# Nanobody variants against the ribosomal processing cysteine protease Prp

Target, Prp from Bacillota: MVKVKVERSHKEIVTIKIFDHAGYADAGQDLVCAGVSSISVGMMNALDLLVPETCIFQLKEAYVEIKTKQSNEKTLLLLEGMLVQLKTLQESYSSYITINDQEV

Starting nanobody, numbered sequentially along its chain: DVQLVESGGGLVQAGGSLRLSCAASGFRLKFFNMYWGRQAPGKGREWVSGIGALDGDPAYASSVKGRFTISRDNAKNTLYLQMNNLKPEDTALYYCARSHVFYPSLLYWGQGTQVTVSS

Folding the sequences together gives this model.
Amino acid sequence: MVKVKVERSHKEIVTIKIFDHAGYADAGQDLVCAGVSSISVGMMNALDLLVPETCIFQLKEAYVEIKTKQSNEKTLLLLEGMLVQLKTLQESYSSYITINDQEV
Amino acid sequence: DVQLVESGGGLVQAGGSLRLSCAASGFRLKFFNMYWGRQAPGKGREWVSGIGALDGDPAYASSVKGRFTISRDNAKNTLYLQMNNLKPEDTALYYCARSHVFYPSLLYWGQGTQVTVSS
Repeated sequence: MVKVKVERSHKEIVTIKIFDHAGYADAGQDLVCAGVSSISVGMMNALDLLVPETCIFQLKEAYVEIKTKQSNEKTLLLLEGMLVQLKTLQESYSSYITINDQEV
Repeated sequence: DVQLVESGGGLVQAGGSLRLSCAASGFRLKFFNMYWGRQAPGKGREWVSGIGALDGDPAYASSVKGRFTISRDNAKNTLYLQMNNLKPEDTALYYCARSHVFYPSLLYWGQGTQVTVSS
């Protein structure tokens, strides 16, 4: 199961973490992992190109982390957009993706 | 379109050096794990070296450690393999590959560049 953890401070996203495997299908055929991969890479690219230097990225095996460095309105909008995309994918694969969104 | 295009191969005498390049297009290399592999005639594909996304550390097969250096230039969207002190056993088709840190089974390979080491 893919785990998405969203951390907020004063209602604003400060961290998005994505980790673990979906277990939907065999490696190379897992549509849920492919979808999560596409959203995460696409959004890291968007943040890096459109609002550079506003986020810190950390990537490890089965782990993606996006943390705000400098909060601004455009960066927060893109991060909320990323969360909307992850929730949209979850609607089709609800047994394979969990999203925990909490104030910290 | 996603493409990986290897270059820099050729014929070199034992003890010599070559620098391989892998030009990436259709994606930004910086967010992916990158690898070099090789296939010698009549043998299976062998992992040679890898470098992690962003600030990930390089890793090497024991057969090339100390002789080969993997690097990337994210601004040029290019992966490199510096090969020093080449041996006839290094003769192979060399190719680069990418995979996502979150989904490593989603692997994409280039077409390869030939390295031939004569004694």

All structures and binding outcomes here were computed from modeled complexes, not measured.

## Design 1: F31Y/F32W/Y103F

F31Y/F32W/Y103F in the binder was expected to lower affinity for the target. In the starting design, binder F31 lay against target M44, N45, D48 and F57, and binder F32 against target V41. Binder Y103 hydrogen-bonded to the backbone of target G28, Q29 and D30, which a phenylalanine side chain cannot do. The variant could not be placed reliably, so the cause stayed open, and the start remained the running best.

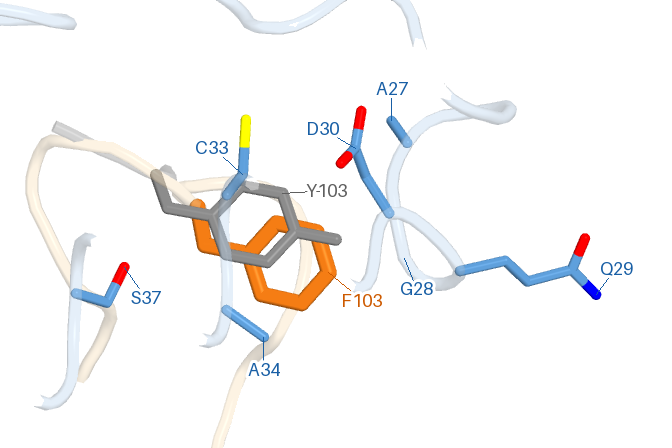
Y103F near target G28, Q29 and D30, with the old side chain gray, the new one orange and target residues blue. Only one of the repeated predictions is pictured each time, with dashes for its possible hydrogen bonds; the discussion ignores those that don't recur across predictions.

## Design 2: F32Y

The F32Y form of the binder was predicted to grip the target more tightly, and it became the running best. Tyrosine kept the aromatic contact with target V41, while binder R28 stopped packing against target N45 but still hydrogen-bonded to it. The added hydroxyl had no evident partner, so the contacts did not explain the gain.

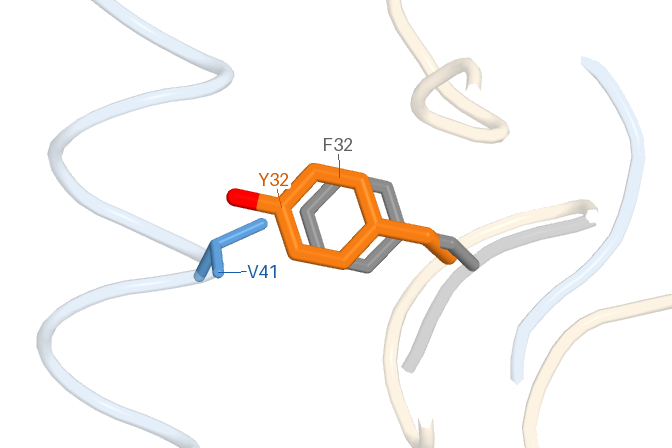
F32Y beside target V41.

## Design 3: R28T/Y103S

My prediction was that R28T/Y103S greatly weakened binding. Binder R28 had formed a salt bridge with target D48, hydrogen-bonded to N45 and leaned on L49. Threonine lacks its charge and reach, and serine lacks the ring that binder Y103 laid against target G28, D30 and A34. No dependable complex emerged to separate these losses.

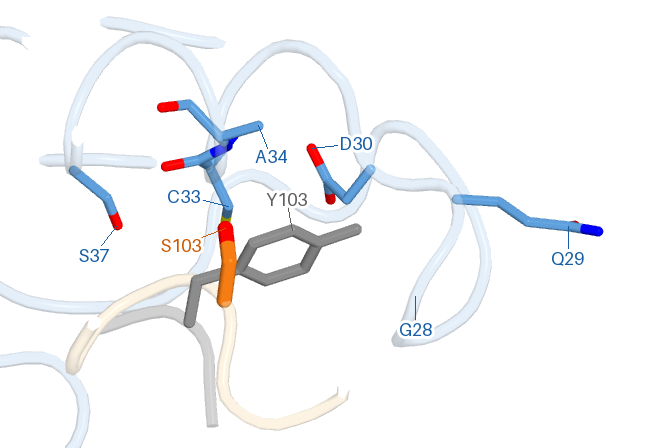
Y103S near target G28, D30 and A34.

## Design 4: F31N/Y32I/S105L

F31N/Y32I/S105L was expected to lower affinity sharply. It removed both aromatic rings that the binder's CDR1 loop rested on the target helix bearing V41 and M44. It also removed the hydroxyl of binder S105, a residue that had hydrogen-bonded to the backbone of target G28. Any of these could have mattered, as the variant's position was uncertain.

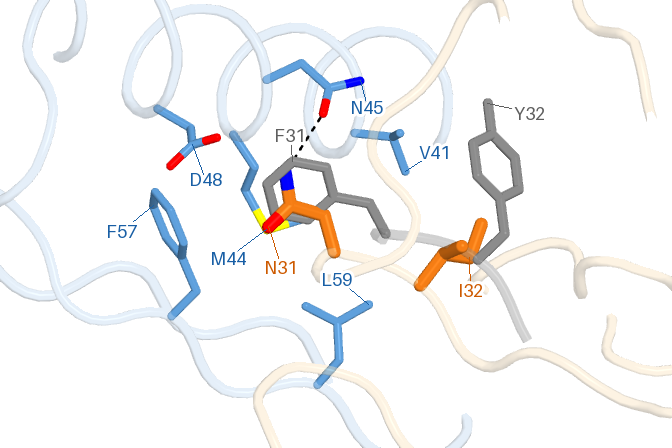
F31N/Y32I near target V41, M44 and F57.

## Design 5: F31D/P104A

The F31D/P104A form was predicted to hold the target far less tightly, with no trustworthy placement. Aspartate would put a negative charge near target D48 and the nonpolar M44 and F57, plausibly a poor match. Binder P104 had only grazed target E61, but its rigid ring may have shaped the CDR3 loop.

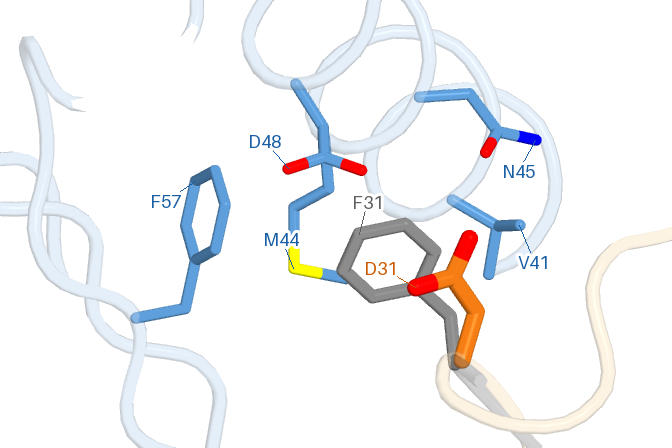
F31D laid onto the earlier design's pose, near target M44, D48 and F57.

## Design 6: H100F/Y103S/S105R

My expectation was that H100F/Y103S/S105R strengthened binding, and all three joined F32Y in the running best. Binder H100 had touched only target S37, whereas F100 also reached S40, V41, M44 and V64. Binder S103 traded the tyrosine's contacts for a hydrogen bond to target S37. Binder R105 gave up target A27 and G28 without finding a stable partner.

Broader nonpolar packing at position 100 may have outweighed those losses, although no variant isolated it.

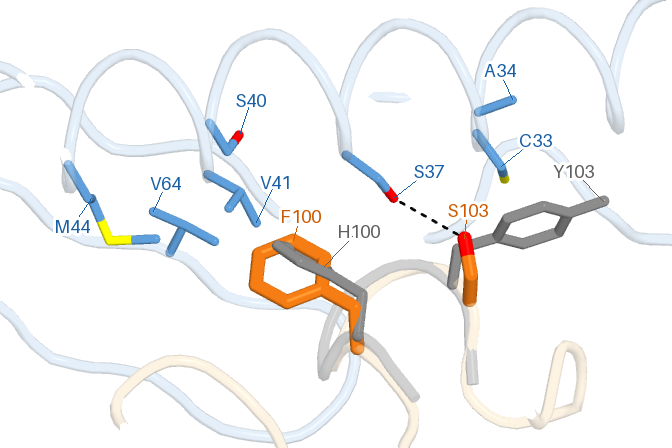
H100F/Y103S near target S37, V41, M44 and V64.

## Design 7: L54I/F100D

L54I/F100D was expected to reduce affinity. Binder I54 kept target L59 but lost F57 and Q58. Binder D100 exchanged the ring's broad packing for a hydrogen bond to target S37, while binder S103 lost its own bond to that serine. A charge probably suited this partly nonpolar patch poorly, though either mutation could have been responsible.

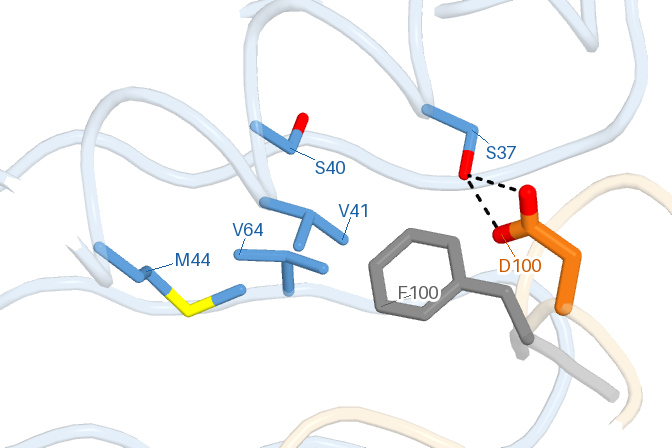
F100D near target S37, V41 and M44.

## Design 8: R28Q

The R28Q form was computed to grip the target much more loosely and had no well-defined position on it. Glutamine can donate hydrogen bonds, but it is shorter than arginine and cannot form the salt bridge to target D48. As a lone mutation, it suggested that arginine's charge, reach or both were important.

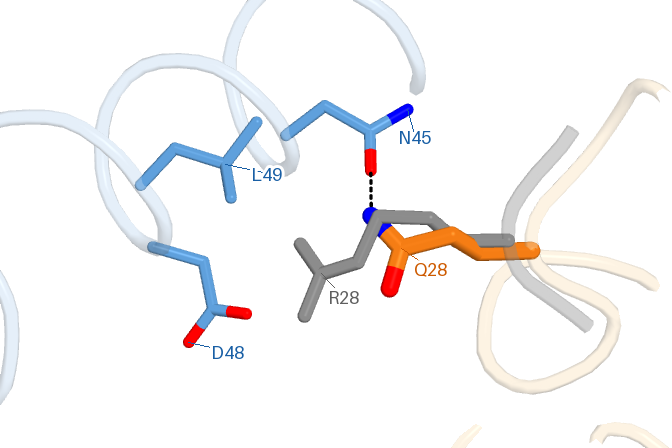
R28Q near target N45, D48 and L49.

## Design 9: A53W/P104Y

My prediction was that A53W/P104Y severely weakened binding. Binder A53 had sat against target L59, and binder P104 against target Y24. Large rings may have crowded these sites, or losing proline may have loosened CDR3, but the modeled complex was too uncertain to tell.

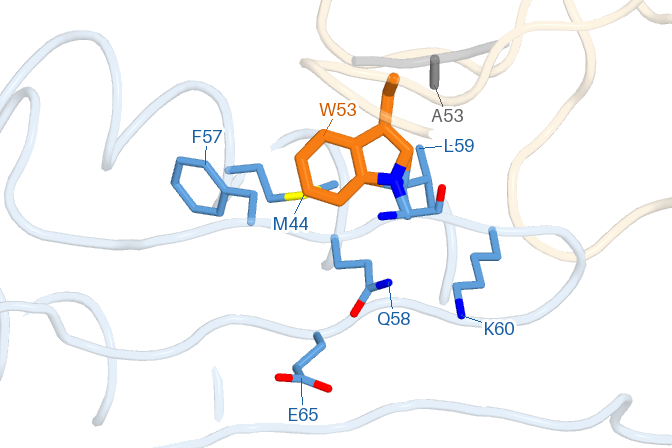
A53W near target F57, Q58 and L59.

## Design 10: F102L/S103Y

F102L/S103Y was expected to raise affinity, and both mutations entered the running best. Binder L102 retained target I18, A62, Y63 and V64, exchanging F19 and V36 for D20. The restored binder Y103 packed against target D30, C33 and A34 in place of the serine's hydrogen bond to S37.

Binder F100 meanwhile lost target S40 and M44. A smaller residue at 102 beside a larger one at 103 may have fitted better overall, but neither could be credited alone.

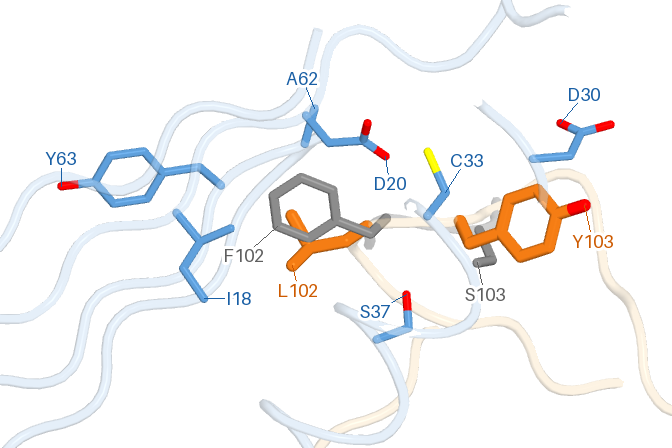
F102L/S103Y near target I18, D20, D30 and C33.

## Design 11: L102N

The L102N form was predicted to grip far less tightly. Binder N102 left the patch around target I18 and V64 and lay against H21 instead. The binder shifted, breaking its R28 hydrogen bond to target N45 and its F31 contact with target L59. Asparagine is only somewhat smaller than leucine, so its polarity was the likely problem.

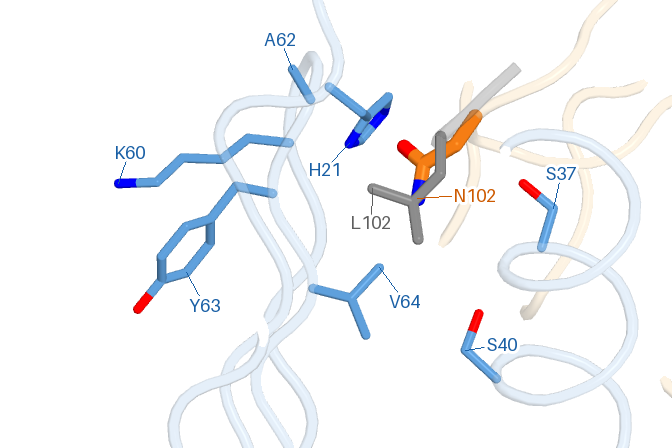
L102N near target H21, A62 and V64.

## Design 12: R28D/L54I/L102F

My expectation was that R28D/L54I/L102F weakened binding greatly. No convincing arrangement was found, but aspartate at binder position 28 would face the like charge of target D48. Repulsion was a plausible cause, since binder F102 had been tolerated earlier. L54I, previously accompanied by lost packing on target F57, could also have contributed.

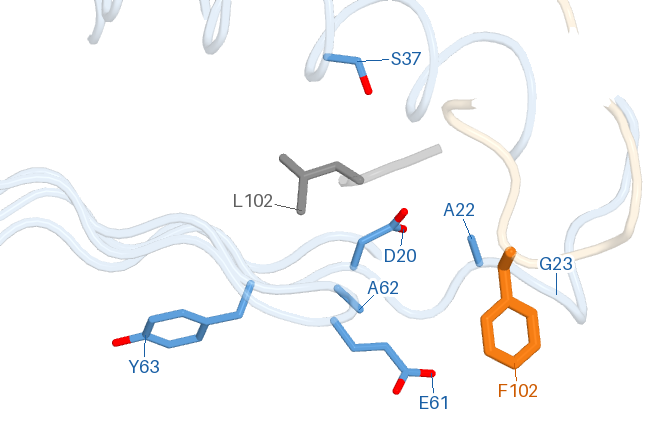
L102F laid onto the earlier design's pose, near target D20, A62 and Y63.

## Design 13: L54N/F100N/Y103M

L54N/F100N/Y103M was expected to lower affinity substantially. Binder N54 kept target L59 but replaced packing on F57 with a hydrogen bond to its backbone. Binder N100 hardly reached target S37 and V41, and binder M103 kept target C33 and A34 but lost D30. The new hydrogen bond apparently could not repay the thinner packing at these sites.

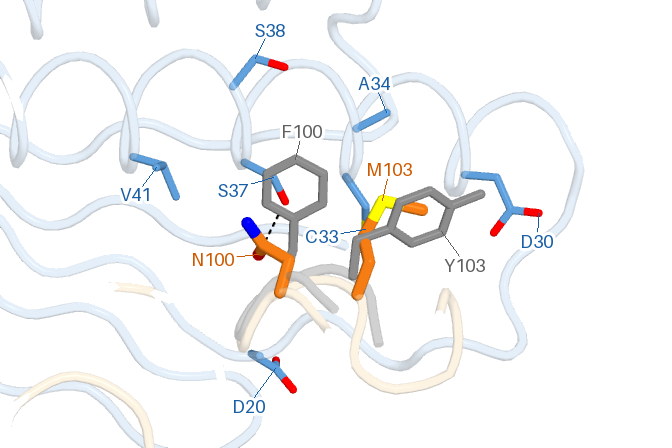
F100N/Y103M near target C33, A34, S37 and V41.

## Design 14: R28G/Y32N

The R28G/Y32N form was modeled as holding the target much less tightly. Binder G28 lost target D48 and L49 and merely brushed N45, while binder N32 scarcely met target V41. Both replacements seemed too short to engage the target helix.

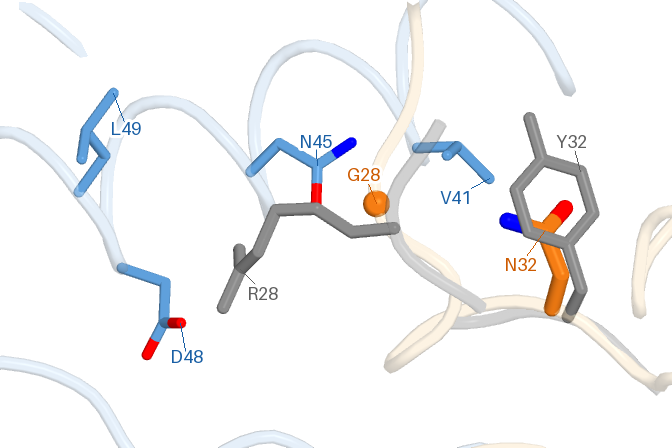
R28G/Y32N near target V41, N45, D48 and L49.

## Design 15: K30S/Y103L/R105K

My prediction was that K30S/Y103L/R105K weakened binding sharply. Binder K30 and R105 had formed salt bridges with target D48 and D30, respectively. Serine removed the first charge, lysine kept the second with less reach, and leucine replaced the ring lying on target C33 and A34. The variant's placement was unreliable, and the effects could not be untangled.

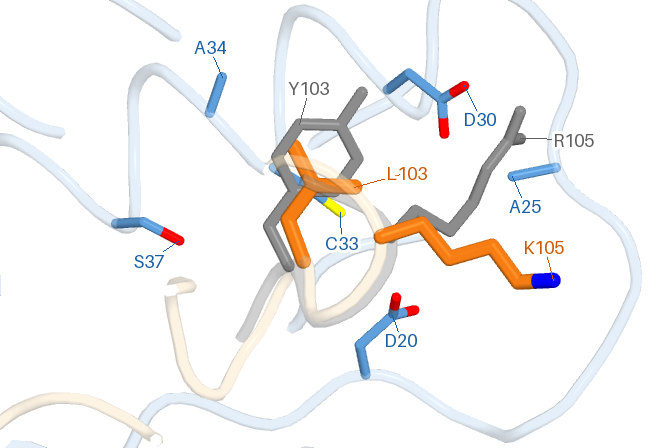
Y103L/R105K near target D30, C33 and A34.

## Design 16: P104L

P104L was expected to lower affinity greatly. Binder P104 had only skimmed target A22, whereas leucine packed against E61. Elsewhere, binder F31 lost target L59. These small changes hardly explained so large a drop, which suggested that proline mattered by constraining the CDR3 backbone.

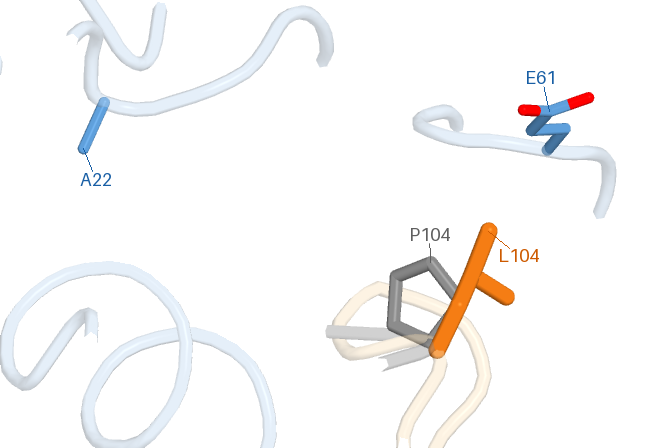
P104L near target A22 and E61.

## Design 17: F31I/F100I

The F31I/F100I form was predicted to grip far more weakly and could not be positioned with confidence. Binder F31 had spanned target M44, N45, D48, F57 and L59, and binder F100 had covered target S37 and V41. Isoleucine is also nonpolar, so a ring's size or flatness probably mattered at one or both sites.

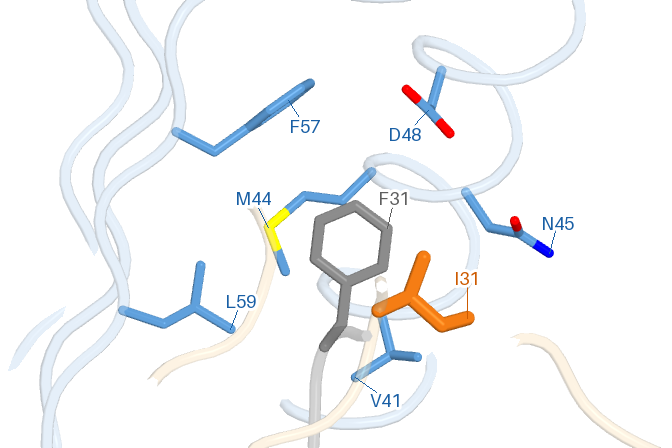
F31I near target M44, F57 and L59.

## The overall best and what Prp wants from a binder

The overall best was design 10: DVQLVESGGGLVQAGGSLRLSCAASGFRLKFYNMYWGRQAPGKGREWVSGIGALDGDPAYASSVKGRFTISRDNAKNTLYLQMNNLKPEDTALYYCARSFVLYPRLLYWGQGTQVTVSS

It carried F32Y/H100F/F102L/S105R, with position 103 back at tyrosine. It was predicted to bind far better than the start, with moderate confidence in the modeled interface.

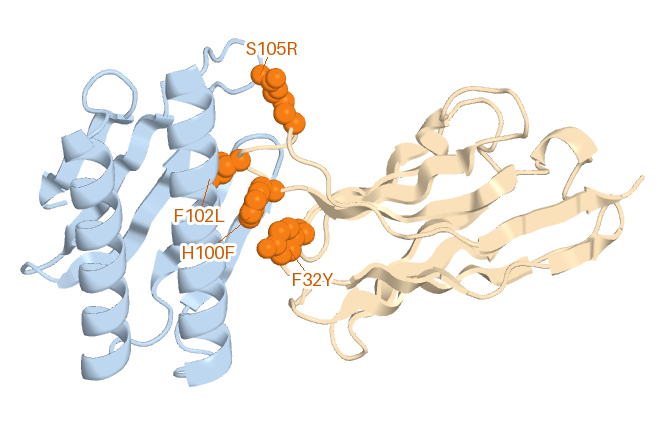
The whole final complex, with the target pale blue, the binder pale orange and side chains that differ from the start as orange spheres.

In the binder's CDR1, the predictions favored arginine at 28, reaching target N45 and D48, and tyrosine at 32, against target V41. Lysine at 30 and phenylalanine at 31 completed that face, although both were changed only in combination. In CDR2, the favored designs kept a small alanine at 53 and leucine at 54 beside target L59.

In CDR3, the predictions favored phenylalanine at 100 over target S37 and V41, a nonpolar side chain at 102 near target I18 and V64, and proline at 104. Tyrosine at 103 and arginine at 105 suited the region around target D30, though neither was tested alone and serine at 103 was tolerated in one setting.

The predictions argued most directly against losing the binder's R28 or P104, or making position 102 polar. Combined mutations also cautioned against giving up the rings at 31, 32 and 100, or adding bulk at 53.